Q: The target is the bacterial enzyme 2-C-methyl-D-erythritol 4-phosphate cytidylyltransferase, with this sequence: MKCGVIIVGAGQGTRLGYDLPKAFIPLGSKPLFQHSLDAFLAHSSFQEIVLVLPEKKCDLPKNDRVKIVAGGATRQDSVQAGLKALGVDCDTVFVHDAARPFVTKEILDRLLSAASESKNCIAAIPVTDTVKQTKSHKIIQTIDRSQLWLAQTPQVFSRSVLEEAFSKAQKEGWEGTDEASLVEKLGIPVHIVPGDARNIKITTPQDLQLAQVLLHTNEP

The starting minibinder is: QSREERKEKRLYDINVQMQDLYSELREFLKDNPDLDEEDQKYIKRTVRRANRLRREFRRVMAA

Here is the predicted structure of the unmutated complex.
């Protein structure tokens, strides 16, 4: 099993109030993407990492483990660009949002263990809010949340499965919010491992404020 | 319940509690854009509660 990693960070920072790509927004002493990148670099299982950024290149010190490629028009296009840039000997692919700076070794190890058993897998956390199904702003029903989970990244797939998912998506116009949803459309099982509530995705100013609070709890 | 089932249930419950604390913090930060000294104390206490849960999560995972 040889793992390649795609870290996708091609989104804009405008929702966060910045006039620059989201991946480059500062979080503590380094840009947002660097936190995610450093988590994978600290783990010896990840010897090939593709960082997918907006068209602007970043001034990153040379690292033989890291390639930087430009993203596409959508997140889905950007993940596909990262997949095409991974070396052909990577048979297992991790996909991670650059905007999730607090991914942990424990999550990575759980996903690696699942992948070693030939499972396609994602990190996920329970749904805690009451979930209502609606039509035209009228409540139809309360959904039983006991079996509902919120998807996180990283997500891990066999390379051949992920390539088939993107091939079908291109041919049939499939659009998904994550890679697991494309794999599900192939009829291929996707499993979960326990994620971490701290593994938030930064999308709003409140998320960034929370991230700054969380960062300071783990620094001297 | 098997050992693995108890472990999974505990991890689930801890994740729920951590999410509740982070939701409280997120709402507090939204409602209080200018943090005073008492606000900072509240934030620190709530983060400490979340950190205790994270340590418990790690213990359960390692068991």
């Amino acid at each position: 099993m040889k793992c390649g990693v795609i870290i996708v960070g091609a989104g804009q920072g405008t929702r966060l109030g910045y006039d620059l790509p989201k991946a480059f927004i500062p979080l503590g002493s380094k840009p947002l993407f660097q936190h995610s990148l450093d988590a994978f670099l600290a783990h010896s299982s990840f010897q090939e990492i593709v960082l997918v950024l907006p068209e602007k290149k970043c001034d990153l010190p040379k690292n033989d483990r890291v390639k930087i490629v430009a993203g596409g028009a959508t997140r889905q296009d950007s993940v596909q660009a990262g997949l095409k840039a991974l070396g052909v000997d990577c048979d297992t692919v991790f996909v991670h949002d650059a905007a999730r700076p607090f991914v942990t070794k424990e999550i990575l190890d759980r996903l690696l263990s699942a992948a070693s058993e030939s499972k396609n897998c994602i990190a996920a956390i329970p749904v805690t809010d009451t979930v209502k199904q609606t039509k035209s702003h009228k409540i139809i029903q309360t959904i039983d949340r006991s079996q509902l989970w919120l998807a996180q990244t990283p997500q891990v797939f066999s390379r051949s499965v992920l390539e088939e998912a993107f091939s079908k998506a291109q041919k049939e116009g499939w659009e998904g919010t994550d890679e697991a949803s494309l794999v599900e459309k192939l009829g291929i099982p996707v499993h979960i491992v326990p994620g971490d509530a701290r593994n938030i995705k930064i999308t709003t100013p409140q998320d960034l404020q929370l991230a700054q609070v969380l960062l300071h709890t783990n620094e001297p | 319940q098997s050992r693995e089932e108890r472990k999974e249930k505990r991890l689930y419950d801890i994740n729920v509690q951590m999410q509740d604390l982070y939701s409280e913090l997120r709402e507090f930060l939204k409602d209080n854009p200018d943090l005073d000294e008492e606000d900072q104390k509240y934030i620190k206490r709530t983060v400490r509660r979340a950190n205790r849960l994270r340590r418990e999560f790690r213990r359960v995972m390692a068991a």

A: Every structure and binding change discussed here comes from a computer prediction, not a measurement.

Q: The first mutant changes Glu8 to Arg in the binder's first helix, where the glutamate grazes the target's Pro194. Does it help or hurt?

A: Neither, by the prediction. Arg8 holds no steady contact, although the binder's Phe57 settles against Pro194. Charge seems to matter little at this peripheral position, and the starting design remains the current lead.

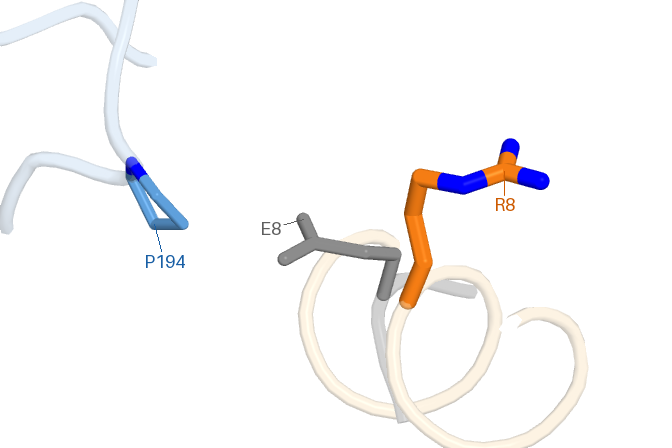
Glu8 to Arg near the target's Pro194, with the old side chain gray, the new one orange and target residues blue. These views use one predicted model apiece and draw its polar contacts as dashes; the text goes by what most predictions agree on, which may be fewer bonds.

Q: Phe57, in the binder's second helix, brushes the target's Arg110, Pro194 and Gly195. Which way does binding move with Phe57 to Tyr?

A: Predicted binding holds level. The tyrosine hydrogen-bonds to the backbone of Gly195, but that may only repay the water its hydroxyl gives up. Phe57 stays.

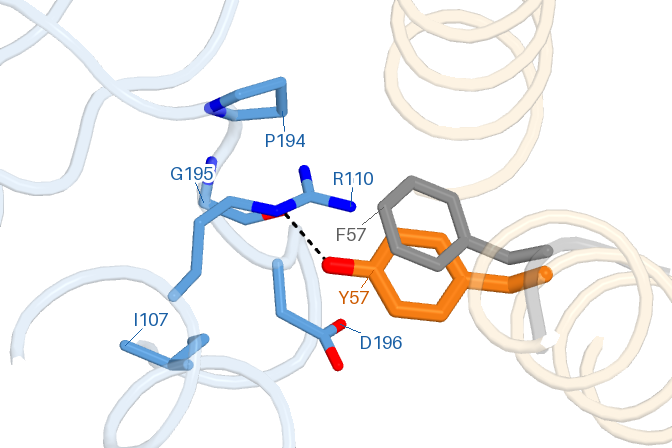
Phe57 to Tyr beside the target's Arg110, Pro194 and Gly195.

Q: The binder's Tyr22, in the first helix, rests on the target's Ala197, Arg198 and Leu214. Would Tyr22 to Arg make a stronger or weaker binder?

A: Far weaker, the model predicts, so it is dropped. Arg22 hydrogen-bonds to the backbone of Ala197 and lies against the target's Ile200 and Leu210, while the binder's Met18 and Lys30 lose their packing. A flexible, charged chain is probably a poor substitute for a ring in a largely nonpolar site that already has an arginine beside it.

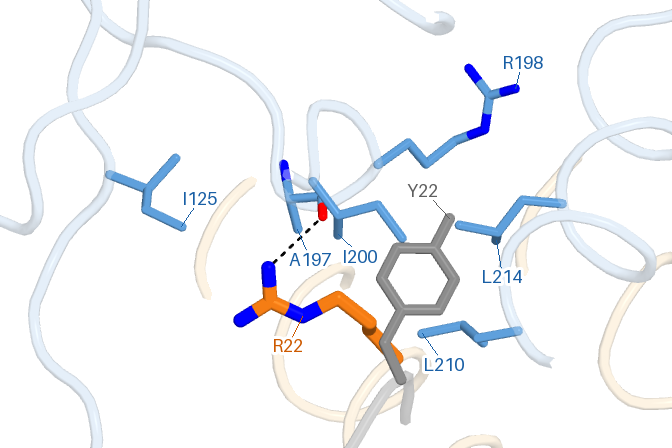
Tyr22 to Arg among the target's Ala197, Arg198, Ile200, Leu210 and Leu214.

Q: Back at the binder's Glu8, on the edge of the target's Pro194, is Glu8 to Leu likely to hurt?

A: No, the predicted interaction stays about the same. Leu8 finds no lasting partner, though the binder's Phe57 now leans on the target's Arg110. Acidic, basic and nonpolar side chains all perform alike here, suggesting the position contributes little. Glu8 is retained.

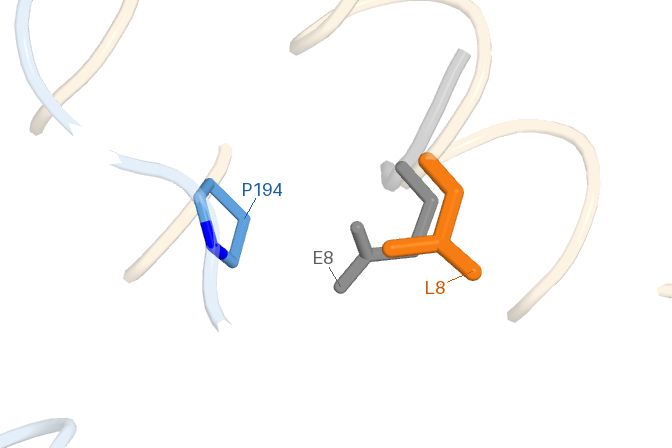
Glu8 to Leu near the target's Pro194.

Q: Gln19, in the binder's first helix, touches the target's Ile125, Thr128 and Ala197 and hydrogen-bonds to the backbone of Pro126. What does Gln19 to Met do?

A: It leaves computed binding essentially unchanged. Methionine gives up the hydrogen bond but fits against all four residues, so nonpolar contact plausibly makes up the difference. The current lead keeps Gln19.

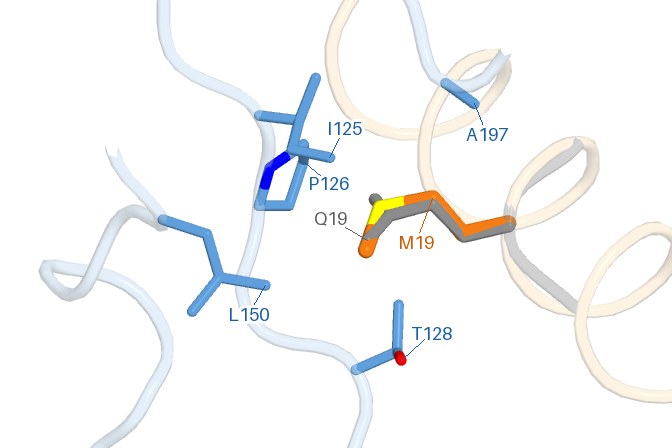
Gln19 to Met against the target's Ile125, Pro126, Thr128 and Ala197.

Q: Leu29, late in the binder's first helix, sits against Gln209, Leu210 and Val213 on a target helix. Does Leu29 to Gln help or hurt?

A: It hurts in the prediction and is discarded. Gln29 keeps only Gln209. The binder's Lys30 also lets go of the target's Gln206, while Phe57 picks up the target's Arg110. A polar amide likely cannot cover Leu210 and Val213 as leucine does.

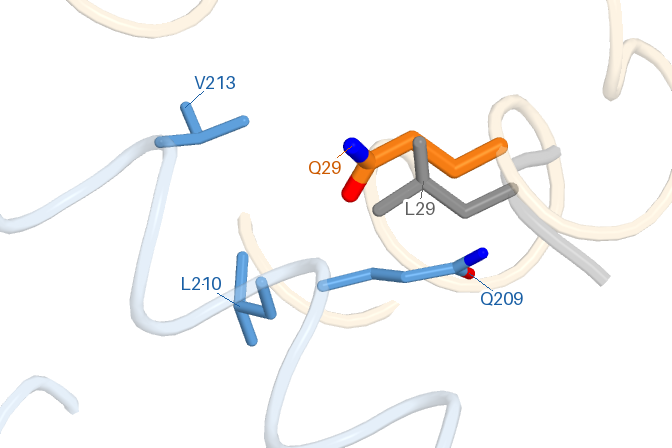
Leu29 to Gln facing the target's Gln209, Leu210 and Val213.

Q: The binder's Val47, in the second helix, contacts the target's Thr217. In which direction does Val47 to Tyr shift binding?

A: Downward, as modelled. Tyr47 touches the target's Leu214 as well as Thr217 and hydrogen-bonds to the latter's backbone. Those added contacts don't explain the decline, though the ring may be too bulky here. Val47 stays.

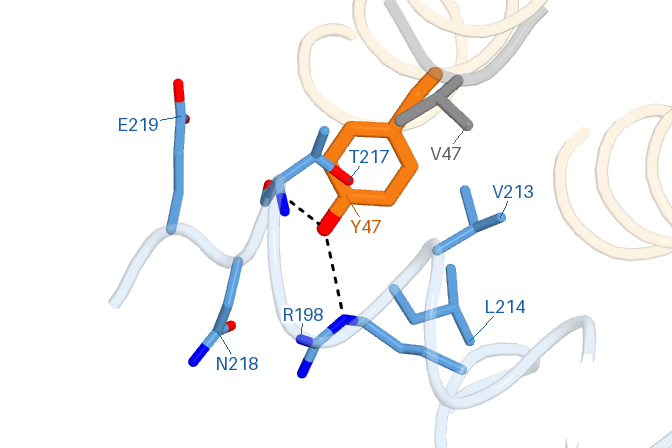
Val47 to Tyr beside the target's Leu214 and Thr217.

Q: Would Leu29 to Lys, replacing the binder's leucine on the target's Gln209, Leu210 and Val213, give a stronger or weaker binder?

A: A much weaker one is predicted, and Leu29 remains. Lysine reaches Gln209 and Val213 but misses Leu210, as glutamine does. Both results suggest this patch needs nonpolar cover, with a charge being costlier than an amide.

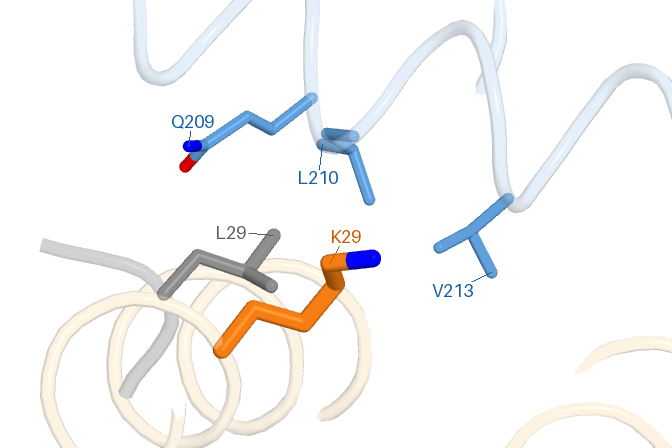
Leu29 to Lys facing the target's Gln209, Leu210 and Val213.

Q: Next door, the binder's Lys30 lies against the target's Gln206. Is Lys30 to Ser likely to hurt?

A: No, binding is expected to stay comparable. The short serine only skims Gln206 and Gln209, so the lysine's contact appears dispensable. With nothing gained, the current lead is unchanged.

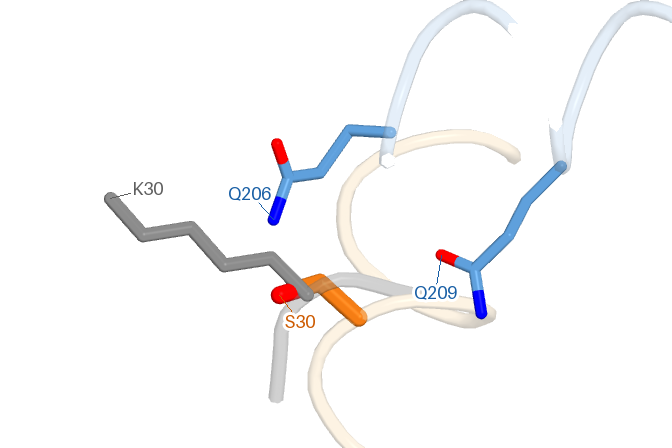
Lys30 to Ser near the target's Gln206 and Gln209.

Q: Asn51, in the binder's second helix, has a faint contact with the target's Thr217. What does Asn51 to Ala do?

A: It makes no real difference to predicted binding. Ala51 touches the target's Glu219, while the binder's Met18 slips off the target's Ala197. The amide apparently adds little in this design, and the mutation is not carried forward.

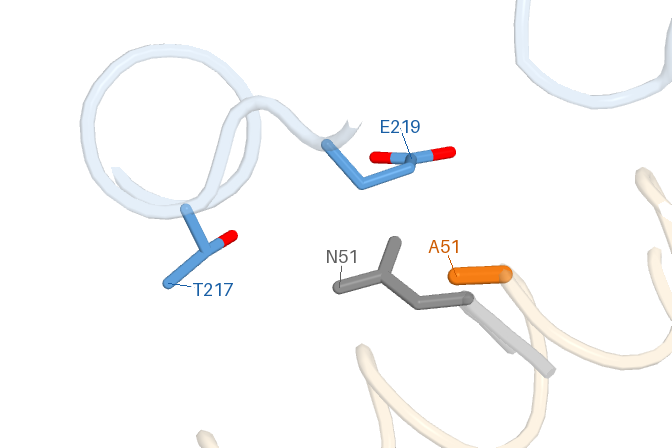
Asn51 to Ala near the target's Thr217 and Glu219.

Q: Leu25, in the binder's first helix, presses on the target's Leu210. Does Leu25 to Ala help or hurt?

A: It helps, according to the model, and this mutant becomes the current lead. Ala25 hardly reaches Leu210, but the binder's Arg26 now lies against that residue, and Val47 gains the target's Val213 and Leu214. Removing bulk may let both binder helices settle more snugly on the target helix.

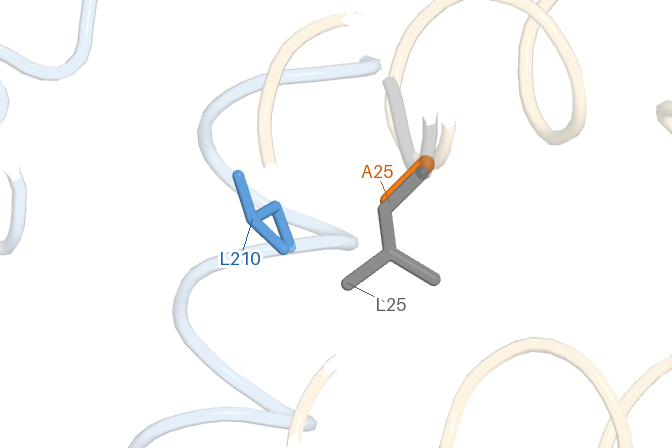
Leu25 to Ala opposite the target's Leu210.

Q: In this lead, Arg54 of the second helix forms salt bridges with the target's Asp196 and Glu219 and lies against its Arg198, a like charge. Which way does Arg54 to His move binding?

A: Upward, in the prediction, so His54 joins Ala25 in the current lead. Histidine hydrogen-bonds to Asp196 and still rests on Arg198. Being mostly neutral, it probably relieves repulsion, enough to outweigh the lost salt bridges. The binder's Asn15 and Met18 gain packing on the target's Ala197 and Arg198 respectively, though Gln19 leaves Ala197 and Lys7 comes close to the target's like-charged Arg110.

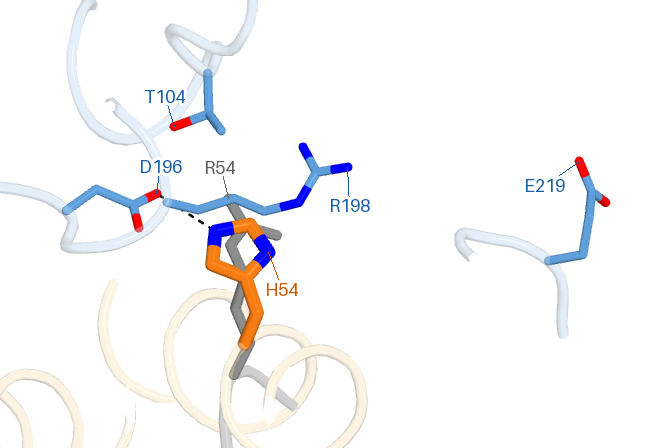
Arg54 to His among the target's Asp196, Arg198 and Glu219.

Q: The binder's Tyr22 now touches the target's Ala197, Arg198, Leu210 and Leu214. Would Tyr22 to Ala bind more strongly or more weakly?

A: Far more weakly, by the prediction, and Tyr22 is kept. The model cannot place this mutant on the target reliably, so there are no new contacts to describe. Together with the arginine result, this suggests the ring is an anchor that neither a methyl group nor a long charged chain can replace.

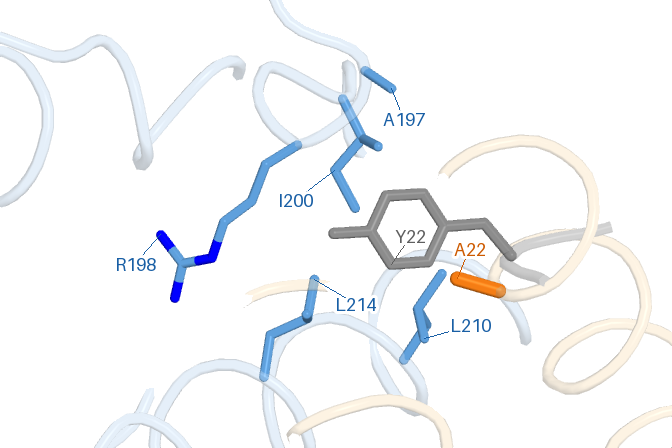
Tyr22 to Ala, laid onto the earlier design's pose, with the target's Ala197, Arg198, Leu210 and Leu214.

Q: The binder's His54 hydrogen-bonds to the target's Asp196 and rests on its Arg198. Is His54 to Thr likely to hurt?

A: Yes, predicted binding falls sharply, and His54 stays. Thr54 loses both partners and touches the target's terminal Pro220 instead. The binder's Asn51 and Arg58 also engage that tail, while Asn15 and Met18 lose packing on the target's Ala197 and Arg198. Avoiding positive charge is apparently not enough: the side chain seems to need to reach Asp196 and Arg198, as both histidine and arginine do.

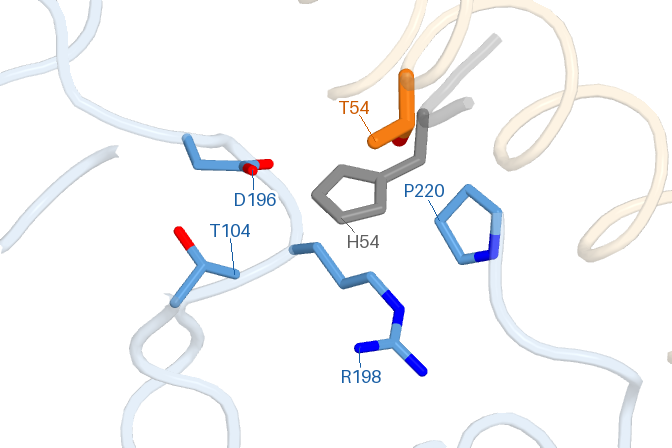
His54 to Thr with the target's Asp196, Arg198 and Pro220.

Q: Arg48, in the binder's second helix, leans on the target's Thr217. What does Arg48 to Tyr do?

A: It leaves modelled binding about where it is. Tyr48 makes no persistent contact, which suggests the arginine's hold on Thr217 is worth little. The current lead stands.

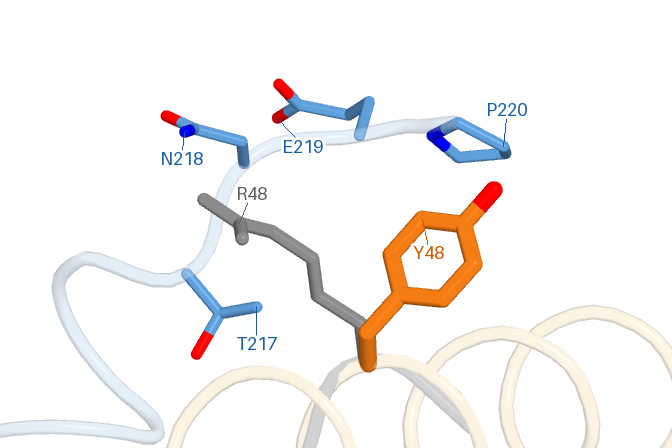
Arg48 to Tyr near the target's Thr217.

Q: Does Arg48 to Pro, at that same contact with the target's Thr217, help or hurt?

A: It is predicted to hurt and is set aside. Pro48 has no stable contact, but neither does the tolerated tyrosine, so the likelier cause is proline distorting the helix. The binder's Asn15, Met18 and Val47 each lose a packing contact, although Asn51 and Met61 each gain one.

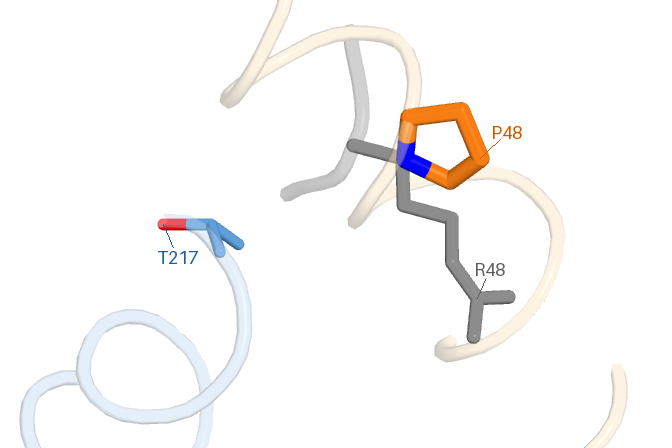
Arg48 to Pro near the target's Thr217.

Q: Which design comes out best overall?

A: The one combining Leu25 to Ala and Arg54 to His. It has a confidently modelled interface and is predicted to bind far better than the start.

Its sequence is: QSREERKEKRLYDINVQMQDLYSEAREFLKDNPDLDEEDQKYIKRTVRRANRLHREFRRVMAA

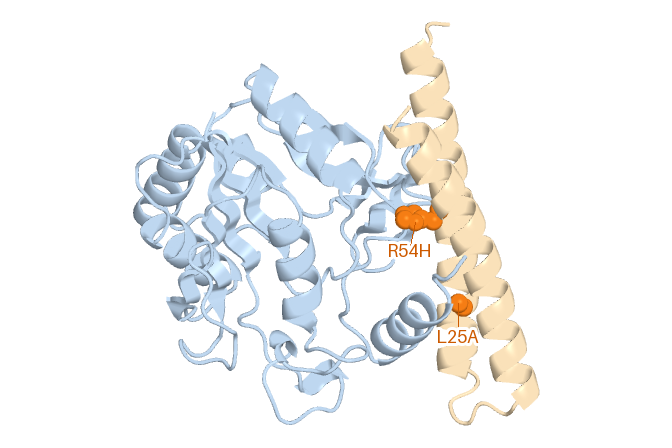
The final complex, with the target pale blue, the binder pale orange and the side chains that differ from the start as orange spheres.

Q: What does this target want from a binder?

A: The predictions favor an aromatic anchor at binder position 22, against the target's Ala197, Arg198, Leu210 and Leu214, and a nonpolar side chain at 29 covering Leu210. They prefer alanine to leucine at 25 and valine to tyrosine at 47, apparently for a close fit on that target helix. At 54 they favor histidine, which reaches Asp196 without putting a full positive charge beside Arg198.

The binder's Tyr12, Asn15 and Val16 also grip the target around Pro126, while Arg26 and Arg58 form salt bridges with its Asp207 and Glu106, though none of these is tested by mutation. Positions 8, 19, 30, 51 and 57 tolerate the substitutions tried. The predictions argue against arginine or alanine at 22, polar or charged residues at 29, a short side chain at 54 and proline within the helix at 48.